The target is a chemoreceptor zinc-binding domain-containing protein from an unclassified Halothiobacillus.

Target sequence: MGMLNWLKARLSGDQTSELILKKGEEELHGLNLKEALDAHEAWNTRLKSILAGTSTESIQVSEIAQDCNCHLGKWIYGSGKKSHSSYEEYAILRKTHAEFHLCAGEILMEHQAGNHDVAENLLKSKFRNLSNRIQLDLVRLFTKA

Starting minibinder: DQEALEKFMKKLKEFFQLFAKQIEKRTSDPEDKEWMMRMIKRRVKRMLKRAKKKKKKKKKKKQ

Computed backbone of the complex, before any changes:
Amino acid sequence: MGMLNWLKARLSGDQTSELILKKGEEELHGLNLKEALDAHEAWNTRLKSILAGTSTESIQVSEIAQDCNCHLGKWIYGSGKKSHSSYEEYAILRKTHAEFHLCAGEILMEHQAGNHDVAENLLKSKFRNLSNRIQLDLVRLFTKA
Amino acid sequence: DQEALEKFMKKLKEFFQLFAKQIEKRTSDPEDKEWMMRMIKRRVKRMLKRAKKKKKKKKKKKQ
Repeated sequence: MGMLNWLKARLSGDQTSELILKKGEEELHGLNLKEALDAHEAWNTRLKSILAGTSTESIQVSEIAQDCNCHLGKWIYGSGKKSHSSYEEYAILRKTHAEFHLCAGEILMEHQAGNHDVAENLLKSKFRNLSNRIQLDLVRLFTKA
Repeated sequence: DQEALEKFMKKLKEFFQLFAKQIEKRTSDPEDKEWMMRMIKRRVKRMLKRAKKKKKKKKKKKQ
């Protein structure tokens, strides 16, 4: 419960809270909670740079849309699946994460098609919401496990 | 124009086909496969509708 309250404060803009984890709470079969949260928060900055044309990153829609290629995705379909596939929170996380990557693919595809207003709107609305939901789903899974 | 719409539709088809191919790697549960299929179909349908609407606005503006 402390993790969830901390995340909710962080997502509402409160940066003064400090996350204090008990022994055994910081990792779940090789997935570090803070690293996973930070990596998925960084996706907003990554896509923002691509849409602004300031990124030199060469990324394909086919790569970005696949939920199995990122660090969290590798855990979901690897050790996470083996150890936690029976948890409702795991199933929720996997589905939200899949939607997140599809949304990222949609954003990039619209951008490449010249639909810059559509891509930017998706980034600020649906993608931001999915990013926040992944972080909530992660914390809920870590709390339950 | 019409060429741009056709190029976008080709990319949408490739996007759909990629995801459909990957479903088997992500799950063996039939209900989950159906959920994933509905998710991509809904997204592709929305993207196509948006692209056709934009083409219609462009044609109207040129007239």

All structures and binding effects here are computational predictions, with no experimental measurements behind them.

What is the predicted binding consequence of W35E? None. In the binder's second helix, tryptophan rests against the target's K95, and glutamate forms a salt bridge with it instead. Meanwhile, binder R26 loses its bridge to target D67, so the changes may cancel. The starting binder remains the parent sequence, the best so far and the base for the next edit.

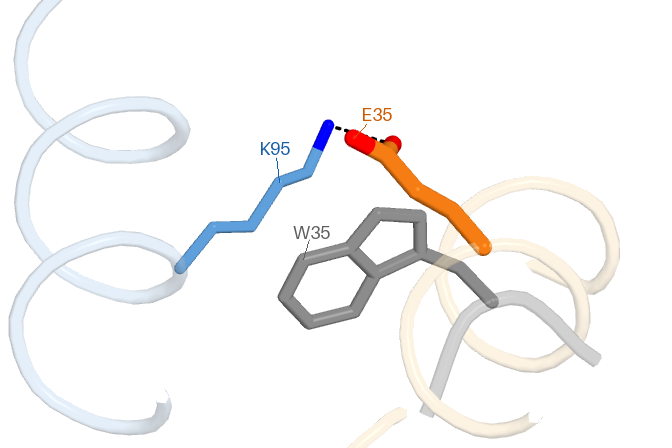
W35E beside target K95, with the old side chain in gray, the new one in orange and target residues in blue. Only one of the repeated predictions is pictured each time, with dashes for its possible hydrogen bonds; only those that persist from model to model count as bonds in the text.

What impact does K11W+R43V have on binding strength? Predicted strength decreases. Binder K11 only grazes the target, whereas R43, in the second helix, lies against target L102 and C103 and pairs with E106. Valine cannot supply that reach or charge, but the design has no reliable modelled placement, and either edit could be responsible. Both are dropped.

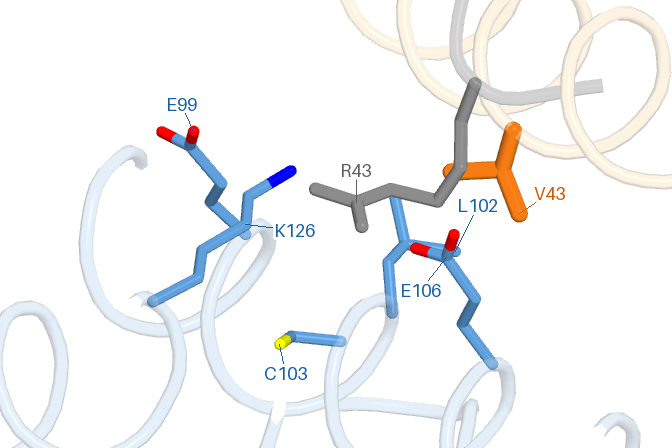
R43V with target E99, L102, C103, E106 and K126.

Say we put T27F into the binder: gain, loss or no real change? No real change is predicted. The loop threonine has no lasting target contact, while phenylalanine reaches the target's R94, K95 and A98. The loss of salt bridges from binder R26 and D32 may offset this packing, and the edit is not kept.

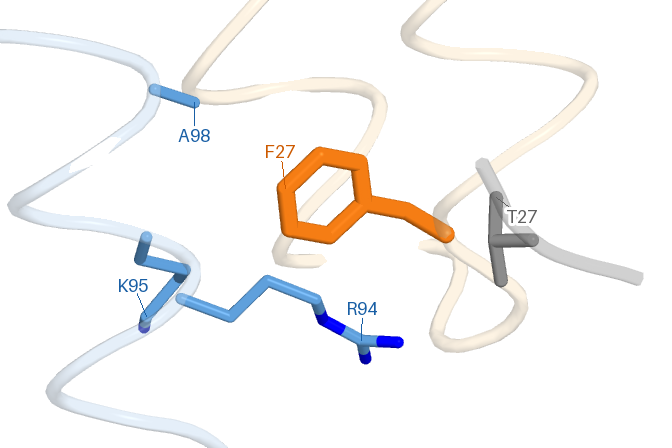
T27F with target R94, K95 and A98.

Does R50L hurt or help binding? It hurts, by prediction. From the second helix, R50 bridges the target's E106 and E110 and leans on V118. Leucine offers nothing to those carboxylates, a likely reason for the decline, although the design's position on the target is uncertain. R50 stays.

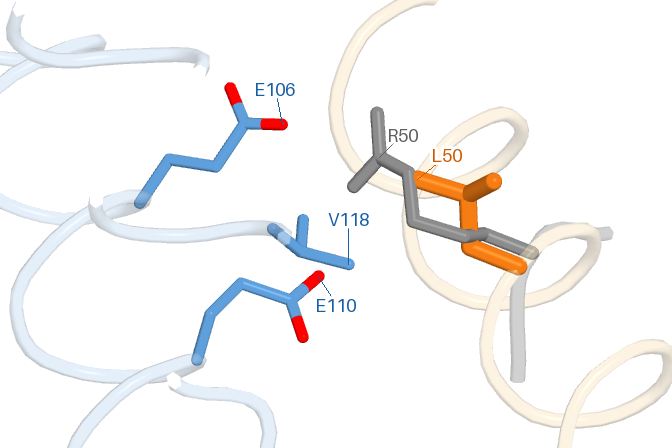
R50L with target E106, E110 and V118.

What is the expected consequence of R50K, in brief? A steep decline. Lysine preserves the positive charge, yet no dependable binding arrangement emerges. This suggests that the target's E106 and E110 need arginine's broad guanidinium group, which can hydrogen-bond in several directions. The parent sequence is unchanged.

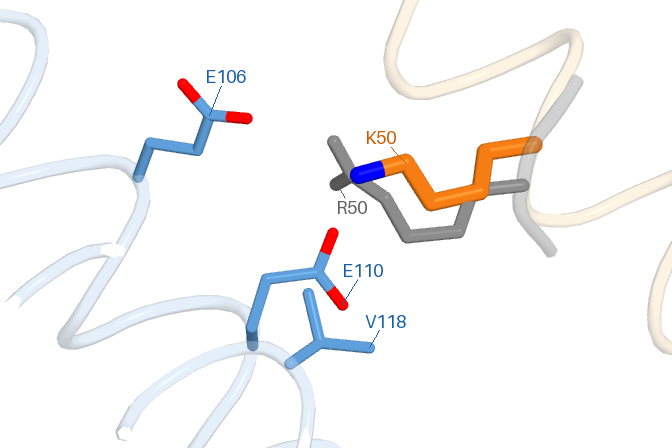
R50K with target E106, E110 and V118.

How does K54R affect binding strength? Predicted strength increases. Farther along the second helix, lysine touches and hydrogen-bonds to N115 in a target loop. Arginine does the same and adds a salt bridge to target E110, probably thanks to its longer reach. This design becomes the parent sequence.

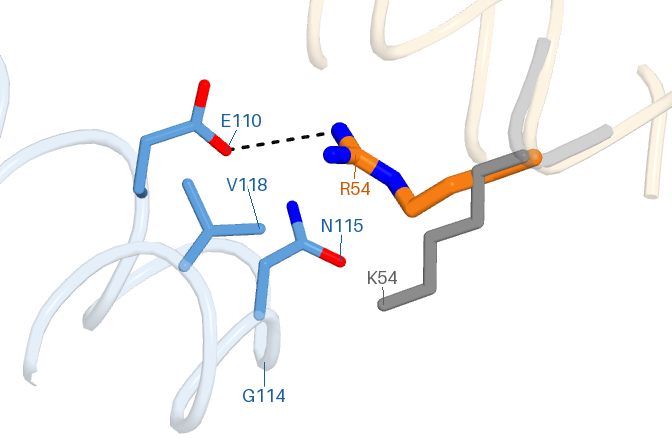
K54R with target E110, G114, N115 and V118.

Suppose we introduce F8T: does binding gain, lose or hold? A large loss is predicted. Early in the first helix, the phenylalanine ring covers the target's M109, E110 and A113. Small, polar threonine makes no persistent contact, presumably leaving this largely nonpolar patch uncovered. F8 is retained.

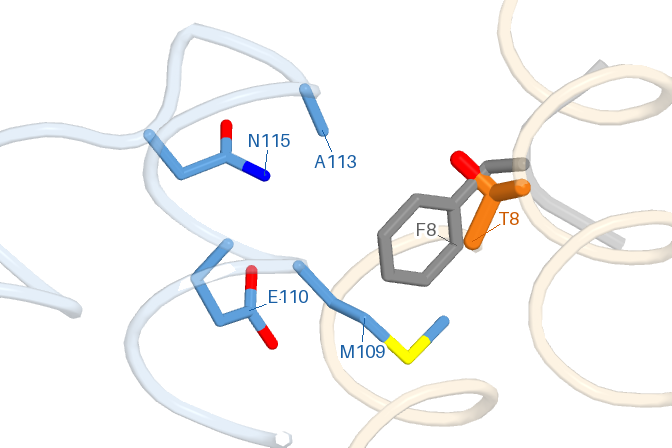
F8T with target M109, E110, A113 and N115.

Does K11Y+R54Y help or hurt? It is expected to hurt badly. Tyrosine at binder position 54 cannot reproduce arginine's salt bridge to target E110, while the other tyrosine replaces a first-helix lysine at the fringe of the interface. With paired edits and no trustworthy pose, the cause remains open. Neither is kept.

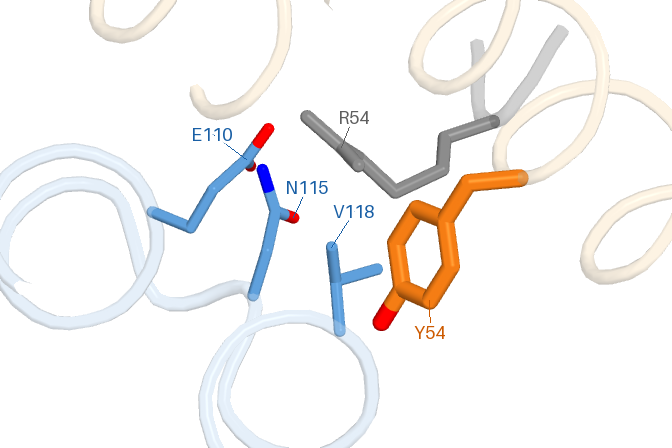
R54Y with target E110, N115 and V118.

What is the computed consequence of W35E+R46Q? Improvement. Binder position 35 trades packing against target K95 and E99 for a salt bridge to K95. At position 46, also in the second helix, neither the parent's arginine nor the new glutamine holds a steady target contact. Removing a charge near the target's K126 might help, but R46Q is never tried alone, and W35E was neutral in an earlier background. Both edits enter the parent sequence.

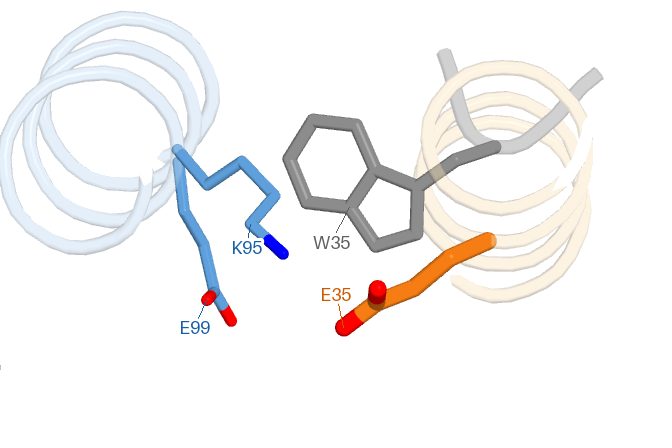
W35E with target K95 and E99.

What does L18Y do to binding strength? It decreases in the prediction. This first-helix leucine sits against the target's S62 and Q66. Tyrosine keeps those contacts and adds a hydrogen bond to Q66, but binder Q22 loses touch with that residue. The larger ring may crowd its neighbour, though the contacts do not clearly explain the decline. L18 stays.

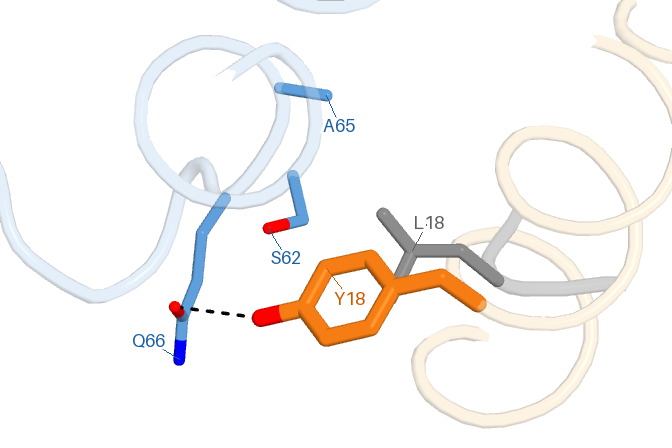
L18Y with target S62, A65 and Q66.

If we make D32N, is there a gain, a loss or no real change? A large predicted loss. In the parent sequence, this second-helix aspartate forms a salt bridge with target K95. Asparagine, similar in size but uncharged, merely brushes target R94. The negative charge therefore seems important beside these basic residues, and the edit is discarded.

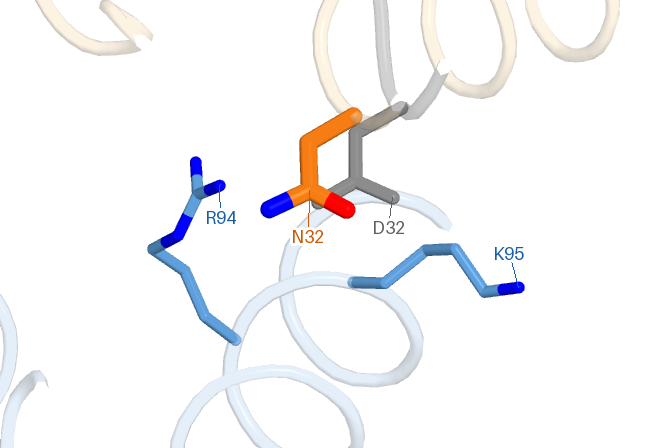
D32N with target R94 and K95.

Is R50M a help or a hindrance? A severe hindrance, according to the prediction. Methionine still reaches the target's V118, but the salt bridges to E106 and E110 disappear. Together with the leucine and lysine designs, this suggests that neither nonpolar bulk nor charge alone can stand in for arginine. R50 is kept.

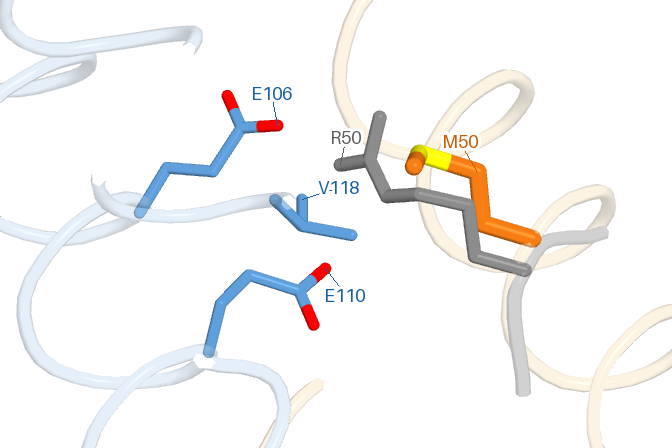
R50M with target E106, E110 and V118.

What verdict describes the predicted consequence of Q22Y? Improvement. Late in the first helix, glutamine touches only the target's Q66. Tyrosine lies against Q66 and C68, and hydrogen-bonds to D67 and to the backbone of D67 and C68. A rigid ring with a polar tip appears well suited to this loop's exposed bonding partners. The edit joins the parent sequence.

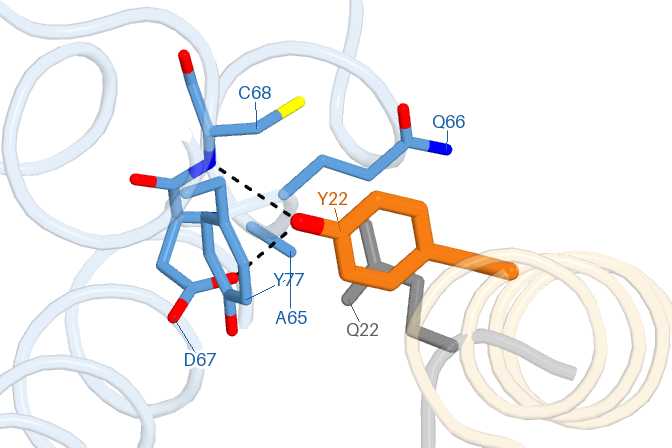
Q22Y with target A65, Q66, D67, C68 and Y77.

What is the impact of F8T+R43H? Predicted binding strength is essentially unaffected. Binder position 8 again loses its contacts. At position 43, histidine swaps the salt bridge to target E106 for hydrogen bonds to E99 and E106, nestles against L102 and C103, and removes a positive charge near K126. Binder R42 also picks up target E99. These changes may compensate for F8T, which was costly alone in an earlier parent, but the pair is not adopted.

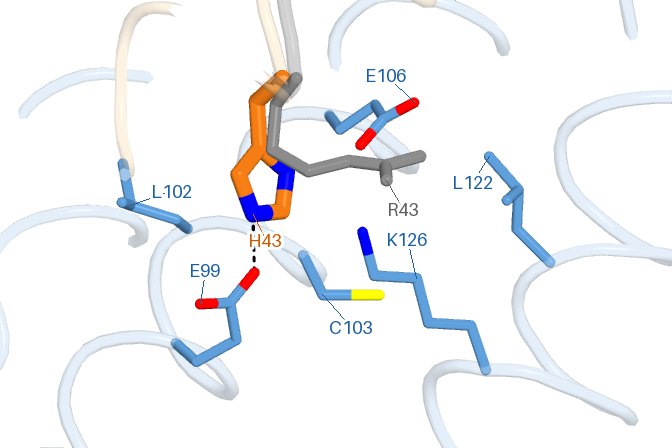
R43H with target E99, L102, C103, E106, L122 and K126.

Say we build F8T+R26K: gain, loss or little difference? A large loss is computed. Lysine at the end of the first helix preserves arginine's packing against target C68 and Y77. Threonine gives up the patch around target M109, which binder L12 also leaves. That resembles the result of F8T alone, though R26K may contribute. The parent sequence stands.

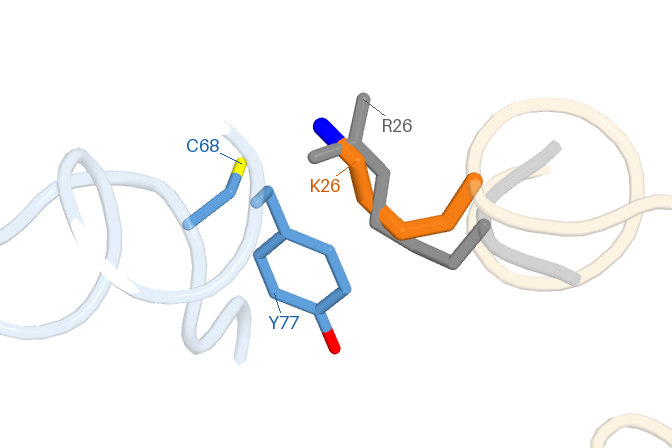
R26K with target C68 and Y77.

Does T27F+R43H hurt or help? Neither, by prediction. The loop phenylalanine now finds the target's Y77, and histidine again hydrogen-bonds to E99 and E106. However, binder Y22 loses its bond to the backbone of target D67, and binder I40 leaves target L102. The gains and losses may balance, and neither edit is carried forward.

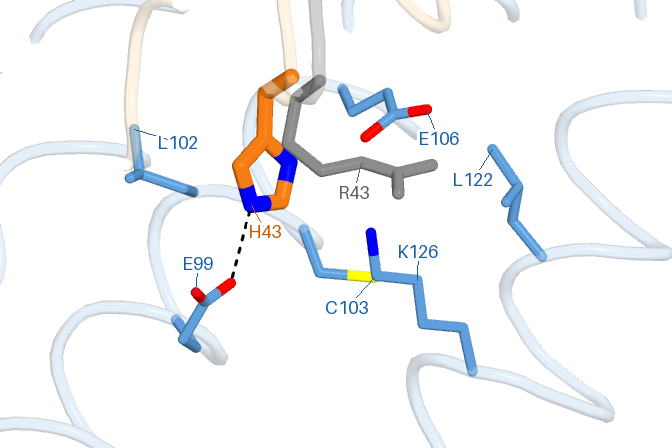
R43H with target E99, L102, C103, E106, L122 and K126.

Briefly, what consequence is expected from M39I? A sharp decline. In the second helix, methionine stretches across the target's A98, E99 and L102, while isoleucine touches only E99. Both are hydrophobic, so shape is the likely difference: the shorter, branched side chain seems unable to follow this surface. M39 remains.

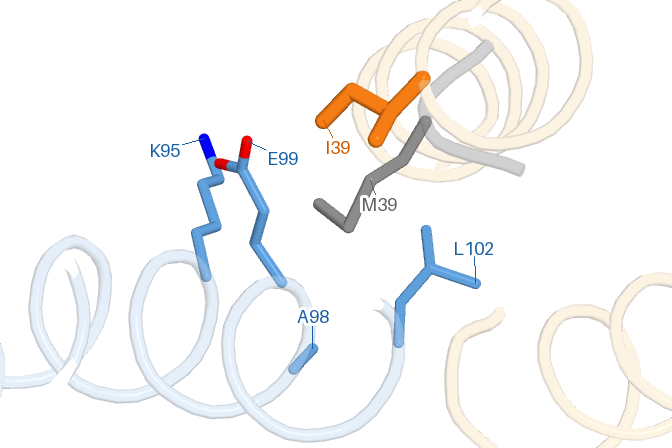
M39I with target K95, A98, E99 and L102.

How does binding strength respond to I40L+R43H? It is about the same in the prediction. Leucine in the second helix loosens the contact that isoleucine made with target L102. Histidine packs against L102 and C103 and hydrogen-bonds to target E99, E106 and K126. These effects may offset each other, but R43H is never tried alone, so its own value is uncertain. The pair is set aside.

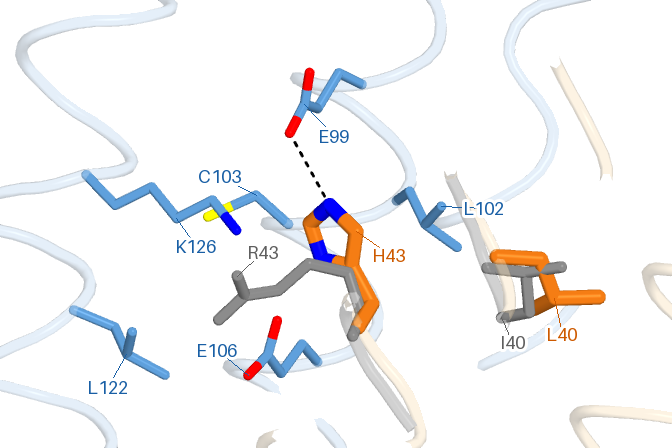
I40L+R43H with target E99, L102, C103, E106, L122 and K126.

The best design overall carries Q22Y+W35E+R46Q+K54R. It is predicted to bind far better than the starting binder, and its interface is modelled with confidence.

Final sequence: DQEALEKFMKKLKEFFQLFAKYIEKRTSDPEDKEEMMRMIKRRVKQMLKRAKKRKKKKKKKKQ

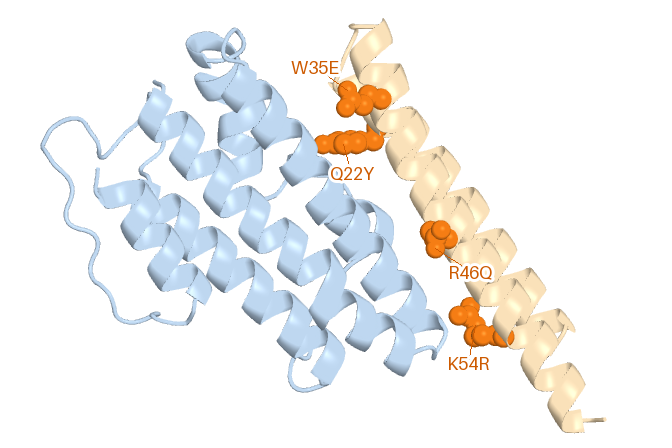
The whole final complex, with the target in pale blue, the binder in pale orange and side chains that differ from the start as orange spheres.

So what does this target want from a binder? The predictions favor nonpolar cover for the target's A65, A98, L102, M109 and A113. Binder F8 and the long, flexible M39 have the clearest support, while L12, F15, F19, M36, I40 and M47 also pack in the modelled interface. At the target's Q66 to C68 loop, they favor tyrosine at binder position 22, with leucine preferred to tyrosine at 18.

They also favor matched charges around that core: arginines at binder positions 50 and 54 facing the target's E106 and E110, and aspartate at 32 facing R94 and K95. Glutamate at 35 fits there too, though it brings a gain only alongside R46Q. Position 43 appears to accept arginine or histidine, both able to bond with target E106.

The edits to avoid, on these predictions, are replacing R50, neutralizing D32, putting isoleucine at 39 and shrinking F8 without compensation elsewhere. Even a conservative substitution can be costly in the models, and a new contact may bring nothing if existing ones are lost.